Sequence variants of a minibinder against a Sel1 repeat family protein

The target is a Sel1 repeat family protein from Gammaproteobacteria.

Target sequence: MSIKTVSKFAALTLLFSSQAMIGTNAIAAPSEAVISQYNLAAEGDEDKVEVVYEQLNQQIKSKGVDALSMVYLGSTQTLMGRDAFMPWNKMKYTEQGLVMISKGLSLLGTDSIDHQEYRQGLPESILAKAIAASTFTSLPDMFNHFERGYDIYLELLADESFSTQSYDATSWIYIYAIKASLRAGDVNQANQWLSEMQAENAQHPMTLQAEALINRAG

Starting binder sequence: PSEPERKYRHIRATSKTPEQVLAFLERLAEETDGGAGRDVAFIVKALAVLVANGDAELWHFFFGN

Co-folded model of the target and the binder:
């Protein structure tokens, strides 16, 4: 998976000429290091769940809120629900996480992806929606968020801005979206997304994984 | 840890059936005061659906370690 880092260049270069007018991106979004630990946590590493939770809270406390950090924090809270032993804690953490993800999504602006910083090789808005949808579609139906998550995938993967991203950065999103389509019983959508993956790279490991997912379901 | 938590850990450690876990949680909800009892009662309602329908995803979420 290719990771694109947008270099911060400008705050100090304009300090003496137009300090009141220095427009720099504040560093509010989670670092790539935190996201890497989140990825391990999401894959089942329970020790990383607590580490990521504390890091995201500390970042928000010191740097303020942003949409991507809130979505990752909320998703991390649902992982606390996944890993909690007591069923009432599973419910509490999961519901708190879903509220936090919803708040994070409400903070997404209308900015063009051309003006967004990249995390995990994706514009921050695309990544936030992908993480939210993967979380919403991974939970049992009793939490009543599957349809919302599936709708996010339908919109996200149909948007022209998504198709212009690197396939290495989007391939995992296709995998989760196809899993969601199969859970929804939407085989036509699953096959359409597989076709898009094959057009990008028919031999990519994620494309082969998607083929196996659909064949196993059929 | 509270006594309800210790009892629950014991039930889970002994590999109880969904019906046995549900019966324990129903008793725990009756014995637990305030908001915690309401949370347990909500979980009991969800698990009753599991028992009635054999819902593997809900079972995995609560008990699939």
């Amino acid at each position: 998976m290719s990771i694109k880092t947008v270099s911060k260049f400008a705050a100090l270069t304009l300090l003496f000429s137009s300090q009141a007018m220095i427009g720099t991106n504040a560093i509010a979004a989670p670092s790539e290091a935190v996201i890497s630990q989140y990825n391990l946590a999401a894959e089942g590493d329970e020790d990383k769940v607590e580490v990521v939770y504390e890091q995201l809270n500390q970042q928000i406390k010191s740097k303020g809120v942003d949409a991507l950090s809130m979505v990752y924090l909320g998703s991390t809270q649902t992982l606390m629900g996944r890993d909690a032993f007591m069923p009432w804690n599973k419910m509490k953490y999961t519901e708190q996480g879903l509220v936090m993800i919803s708040k994070g999504l409400s903070l997404l602006g209308t900015d063009s992806i051309d003006h967004q910083e990249y995390r995990q090789g994706l514009p921050e808005s695309i990544l936030a929606k992908a993480i939210a949808a993967s979380t919403f579609t991974s939970l049992p139906d009793m939490f009543n968020h599957f349809e919302r998550g599936y709708d996010i995938y339908l919109e996200l993967l149909a948007d022209e801005s998504f198709s212009t991203q690197s396939y290495d950065a989007t391939s995992w999103i296709y995998i989760y979206a196809i899993k969601a389509s199969l859970r929804a019983g939407d085989v036509n959508q699953a096959n359409q997304w597989l076709s898009e993956m094959q057009a990008e790279n028919a031999q990519h490991p994620m494309t082969l994984q998607a083929e196996a997912l659909i064949n196993r379901a059929g | 840890p509270s006594e309800p938590e210790r009892k629950y850990r014991h039930i889970r450690a002994t590999s109880k059936t969904p019906e046995q876990v549900l019966a324990f949680l129903e008793r725990l909800a009756e014995e637990t005061d305030g908001g915690a009892g309401r949370d347990v009662a909500f979980i009991v309602k969800a698990l009753a659906v599991l028992v009635a329908n054999g819902d593997a995803e809900l079972w995995h979420f609560f008990f699939g370690n």

Nothing here comes from an experiment: all structures and all effects on binding are computed predictions.

(1) V40I lengthens Val40 in helix 3 of the binder, which rests against target Trp88. By the predictions, the edit is a gain for binding, and the variant replaces the starting design as the incumbent, the best design so far. Ile40 stays against Trp88. Binder Leu25 now reaches the same ring and binder Asp39 forms a salt bridge with target Lys92, while binder Ala46 and Phe61 lose their packing against target Met142 and Lys90, respectively. The extra carbon probably gives the tryptophan a snugger nonpolar surface.

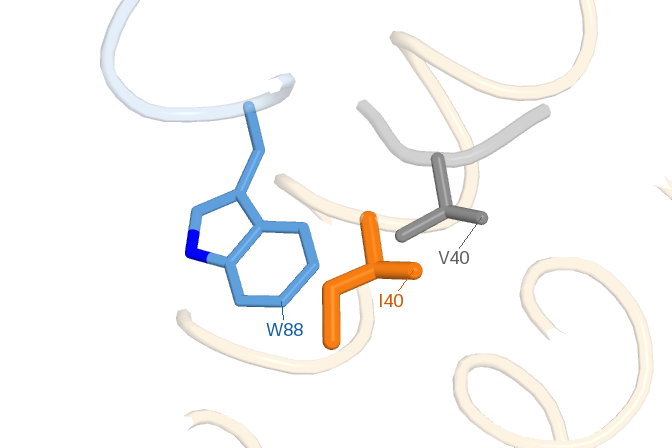
V40I beside target Trp88, with the old side chain in gray, the new one in orange and the target in blue. Each close-up shows one of several predicted models, with close polar atoms joined by dashes; a bond that most other predictions lack is treated as absent in the text.

(2) D39W+F61D replaces binder Asp39, which touches target Trp88 and pairs with Lys92, and binder Phe61 in helix 4, which lies against target Pro140 and Phe143 and makes a backbone hydrogen bond to Lys90. With these edits, the predicted affinity falls sharply, and the incumbent stands. The variant cannot be placed reliably on the target, so its contacts are unknown. Losing the salt bridge or putting a carboxylate on a nonpolar patch could each be responsible.

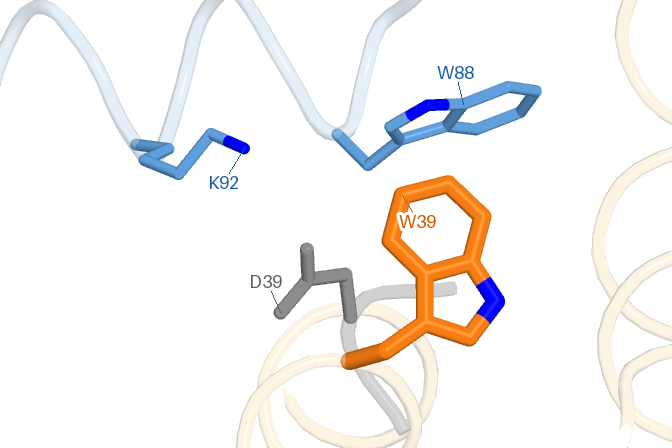
D39W with target Trp88 and Lys92, the variant overlaid on the earlier pose.

(3) I40N+F42L alters two residues in binder helix 3: Ile40, against target Trp88, and Phe42, against target Met91. When these edits are made, modelled binding goes down, and neither is kept. Asn40 still meets Trp88, but Leu42 has no consistent partner. Binder Tyr8 and Arg9 part from target Trp88 and Met86, respectively, and the salt bridge to target Lys92 opens. Binder Glu57 gains contact with target Pro140 and a salt bridge to Arg183, though it also nears the like-charged Asp141. A polar amide beside the tryptophan and reduced cover for the methionine are both plausible costs.

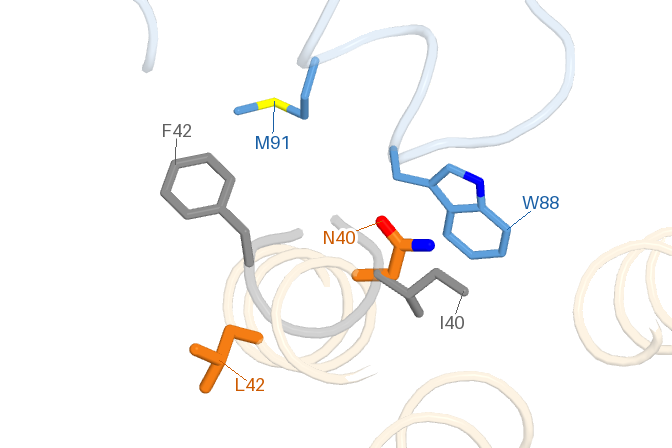
I40N+F42L with target Trp88 and Met91.

(4) Y8V+F61V exchanges two aromatic binder residues for valine. Tyr8 in helix 1 spans target Phe85, Met86, Pro87 and Trp88, while Phe61 covers target Pro140 and Phe143. The variant is predicted to bind far less avidly than the incumbent and is set aside. No dependable bound arrangement emerges. Valine is probably too short to stand in for these rings, although the loss cannot be divided between the two sites.

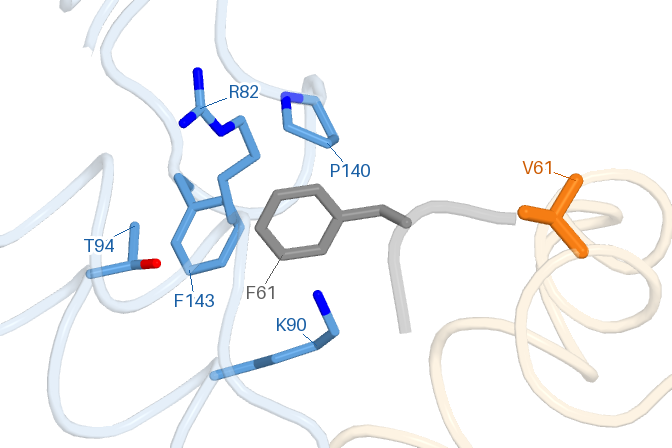
F61V with target Lys90, Pro140 and Phe143, the variant overlaid on the earlier pose.

(5) F61I changes only the binder ring that meets target Pro140 and Phe143. With F61I in place, the binder is predicted to underperform the incumbent by a wide margin, so Phe61 stays. The modelled complex is too uncertain for contacts to be assigned. Since isoleucine is also nonpolar, hydrophobicity alone seems insufficient here. The site may need the flat shape and reach of phenylalanine, and a β-branched residue may also suit the helix less well.

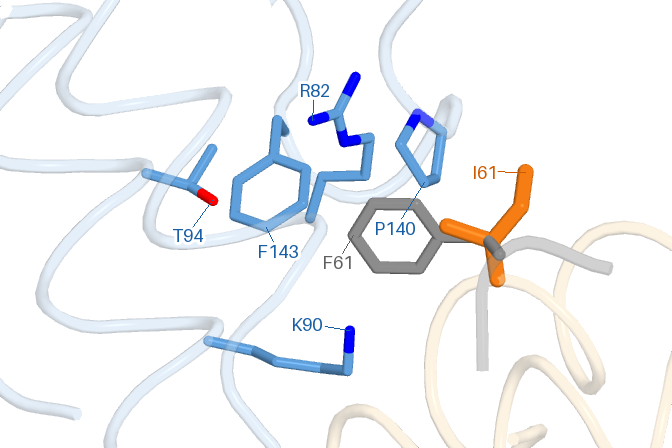
F61I with target Lys90, Thr94, Pro140 and Phe143.

(6) L28V shortens Leu28 in binder helix 2, another neighbor of target Trp88. The variant loses a great deal of predicted affinity and is dropped. Val28 makes no lasting contact with the target, binder Asp39 loses its salt bridge to target Lys92, and binder Phe63 leaves target Pro87. Leucine's length appears necessary to complete the pocket around the tryptophan, and shortening it may unsettle other parts of the interface.

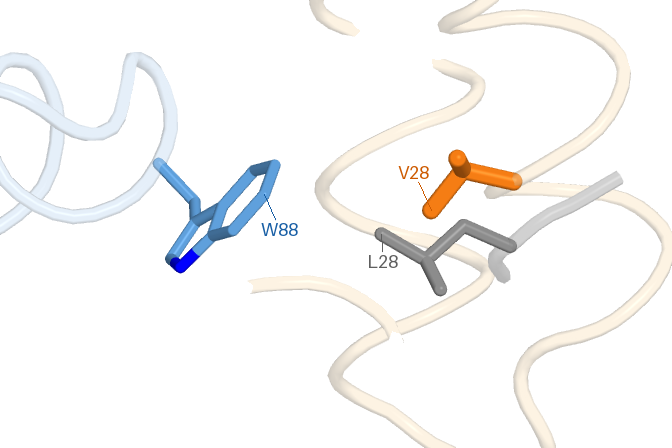
L28V with target Trp88.

(7) E5Y+R9V+F42D replaces binder Glu5, which touches target Met86, binder Arg9, which lies along target Phe85 and Met86, and binder Phe42, which meets target Met91. As computed, the combination is a large loss for binding, and the incumbent is unchanged. The binder finds no convincing position on the target. Aspartate is likely a poor partner for methionine, and valine lacks the long stem that arginine can lay against nonpolar groups, but no single edit can be blamed.

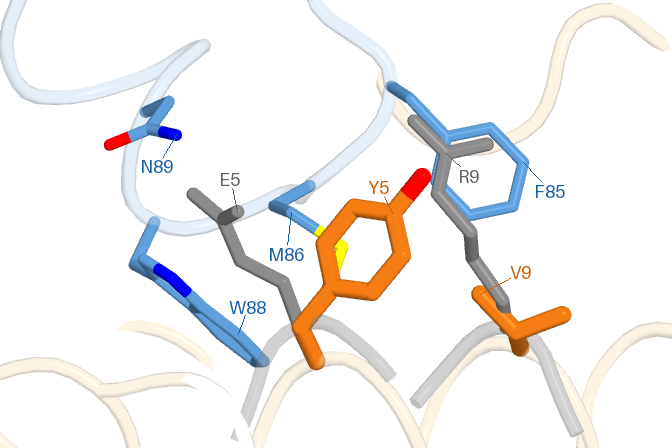
E5Y+R9V with target Phe85, Met86, Trp88 and Asn89.

(8) I43Y+F61E changes Ile43 in binder helix 3, which sits among target Pro87, Trp88 and Met91, together with binder Phe61, the partner of target Pro140 and Phe143. With this pair, the computed affinity drops steeply, and both edits are discarded. There is no trustworthy complex to inspect. In view of variant 5, removing the Phe61 ring could be enough to explain the result, which leaves the effect of Tyr43 unresolved.

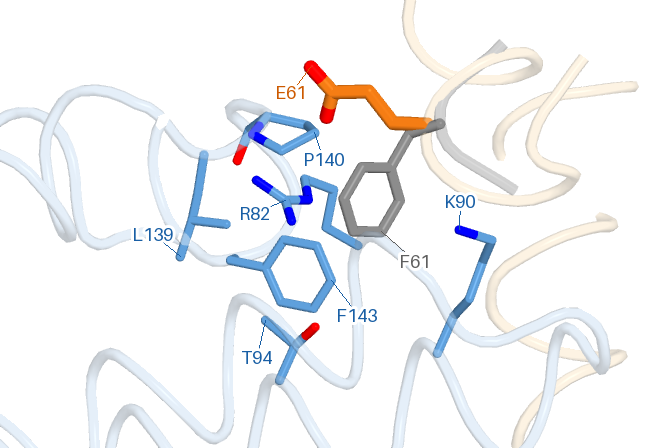
F61E with target Lys90, Leu139, Pro140 and Phe143, the variant overlaid on the earlier pose.

(9) F42R+I43F alters adjacent binder residues: Phe42, against target Met91, and Ile43, against target Pro87, Trp88 and Met91. When both edits are made, predicted binding goes up greatly, and the variant becomes the incumbent. Arg42 retains the Met91 contact and adds a salt bridge to target Glu95, while Phe43 keeps the partners of the isoleucine. Binder Asp39 now also packs against target Lys92, and binder Ala46 returns to target Met142. The larger ring may fill the space at position 43 more fully, and the new charge pair may help, but this variant does not separate the two.

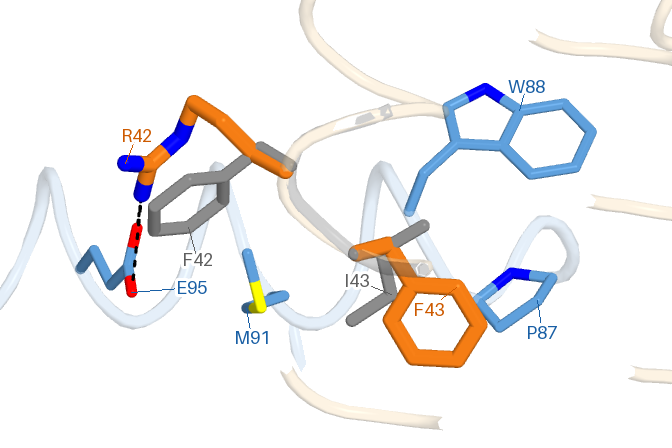
F42R+I43F with target Pro87, Trp88, Met91 and Glu95, the old binder overlaid on the new pose.

(10) E5I+E57I+F61W replaces binder Glu5, beside target Met86, binder Glu57, which has no stable partner in the incumbent, and binder Phe61, on target Pro140 and Phe143. The variant is expected to bind much less avidly than the incumbent and is not retained. Its placement on the target is uncertain. Tryptophan preserves aromatic character at position 61 but may be too bulky there, and removal of the two glutamates could also contribute.

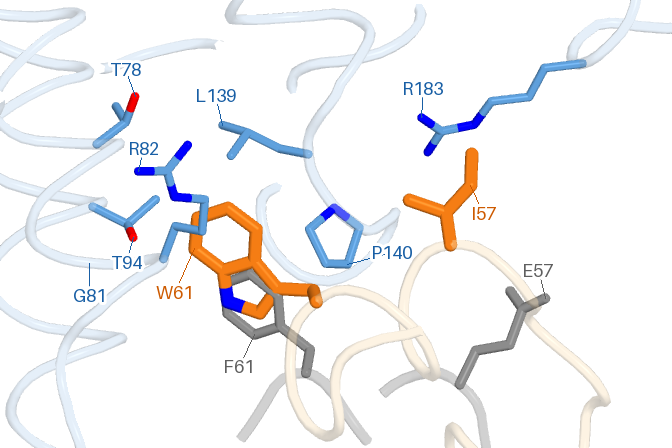
E57I+F61W with target Arg82, Thr94, Leu139, Pro140 and Arg183.

(11) F24A+L50I+L58A changes binder Phe24 in helix 2 and Leu50 in helix 3, neither in regular contact with the target, and binder Leu58 in helix 4, which touches target Pro140 and Met142. With these edits in place, the binder is predicted to outperform the incumbent, and all three are carried forward. Ile50 now reaches Met142, Ala58 keeps only Met142, and Ala24 remains off the interface. Binder Glu5, Asp39 and Glu57 pick up target Phe85, Trp88 and Pro140, respectively, while binder Arg9, Leu25 and Ala46 release target Met86, Trp88 and Met142. Such scattered changes suggest that the helices settle differently against the target, an effect that cannot be assigned to one edit.

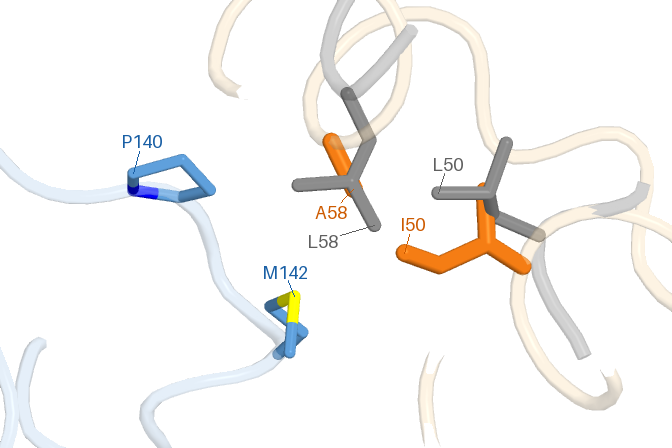
L50I+L58A with target Pro140 and Met142.

(12) R42A truncates binder Arg42, which lies against target Met91 and pairs with Glu95. The variant roughly keeps its predicted affinity, and the incumbent retains Arg42. Ala42 only grazes Met91 and cannot form a salt bridge. The charge pair therefore seems to add little, as is common where water competes for charged groups. By inference, the gain in variant 9 owes more to Phe43, or to removal of Phe42, than to the arginine.

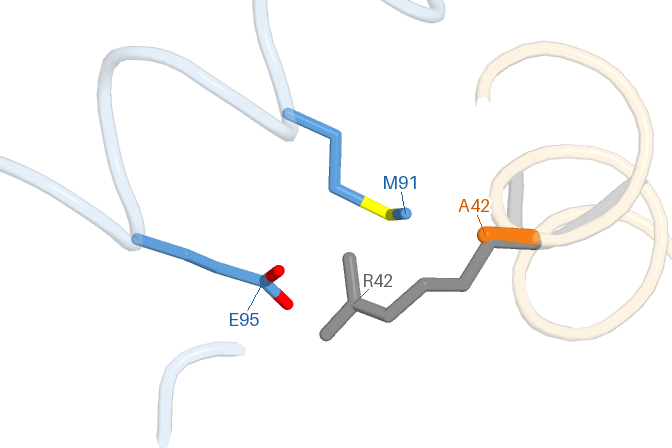
R42A with target Met91 and Glu95.

(13) P1M+Q20E changes Pro1 at the binder's amino terminus and Gln20 in its helix 2, neither of which has a persistent target contact. In the predictions, the pair makes no appreciable difference to binding, and it is not adopted. Met1 and Glu20 likewise stay clear of the target, which probably explains why the added bulk and charge are tolerated.

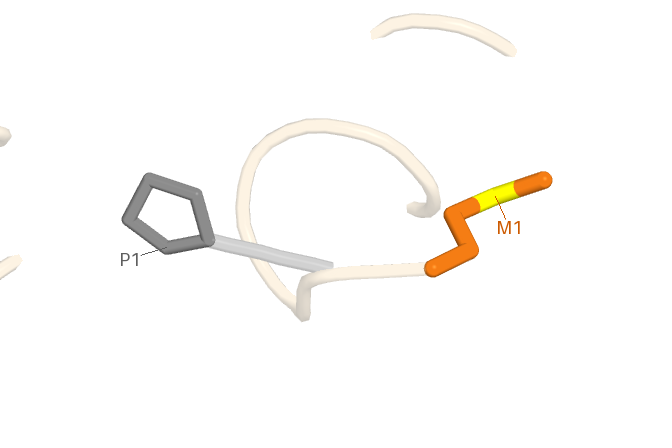
P1M, the old binder overlaid on the new pose, with no target residue near enough to be drawn.

(14) F62W enlarges Phe62 in binder helix 4, which is surrounded by target Pro87, Lys90, Met91, Met142 and Phe143. With F62W, the modelled affinity falls a long way, and Phe62 is kept. Trp62 touches the same residues, but binder Ile50 loses target Met142, and binder Glu57 loses both target Pro140 and its salt bridge to Arg183. Binder Ala46 and Phe61 gain target Met91 and Met142, respectively. The indole is probably too large for this site and keeps its partners only by displacing its neighbors.

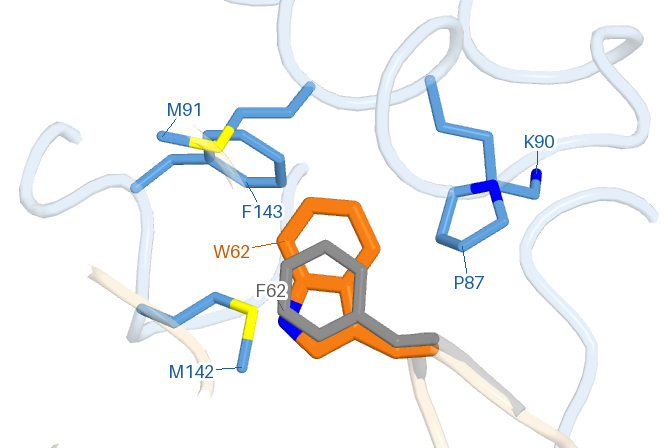
F62W with target Pro87, Lys90, Met91, Met142 and Phe143, the old binder overlaid on the new pose.

(15) P4L replaces Pro4 in binder helix 1, which only brushes target Trp88. When this edit is made, predicted binding stays about level, and the incumbent remains. Leu4 packs against Trp88, while binder Glu5 loses target Met86. The two changes may offset each other, or contacts at this edge may simply matter little.

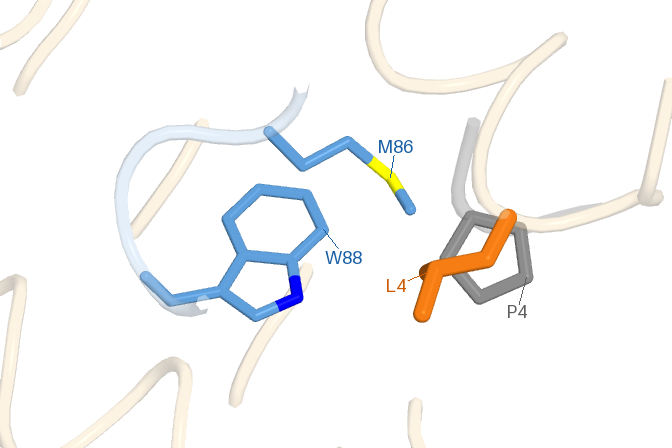
P4L with target Met86 and Trp88.

The best design overall is variant 11, which carries F24A+V40I+F42R+I43F+L50I+L58A and is predicted to bind far better than the starting design, with a confidently modelled interface.

Final binder sequence: PSEPERKYRHIRATSKTPEQVLAALERLAEETDGGAGRDIARFVKALAVIVANGDAEAWHFFFGN

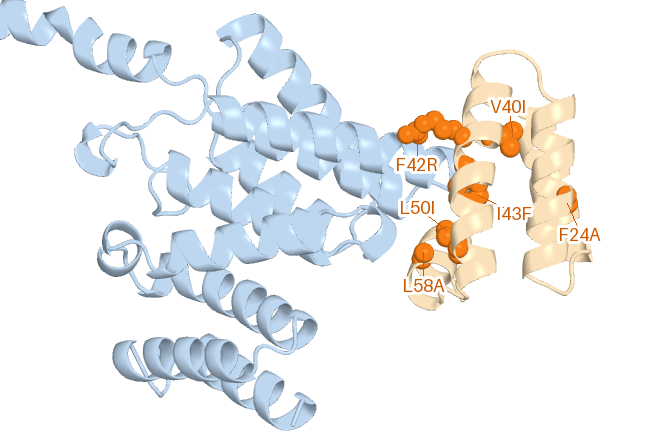
The whole final complex, with the target in pale blue, the binder in pale orange and side chains that differ from the start as orange spheres.

The predictions favor a binder that closely fits two largely nonpolar stretches of the target, Phe85 to Met91 and Pro140 to Phe143. Around target Trp88, they favor leucine over valine at binder position 28 and isoleucine over valine at 40, each supported by a single edit. Aromatic side chains at binder positions 8 (tyrosine) and 43 (phenylalanine) cover the same stretch, though the evidence for them comes from combined edits. Binder positions 61 and 62 both favor phenylalanine, the first covering target Pro140 and Phe143 and the second bridging the two stretches. Binder Ile50 and Ala58, beside target Met142, are favored as a set with Ala24.

Binder Asp39, Arg42 and Glu57 pair with target Lys92, Glu95 and Arg183, respectively, but the Arg42 bridge appears dispensable and the other two are not tested alone. The changes most clearly disfavored are shortening binder Leu28, replacing the ring of Phe61 and enlarging Phe62. Variants that put asparagine or an acidic residue against the target's nonpolar patches are also predicted to bind more weakly, although those edits always come with others.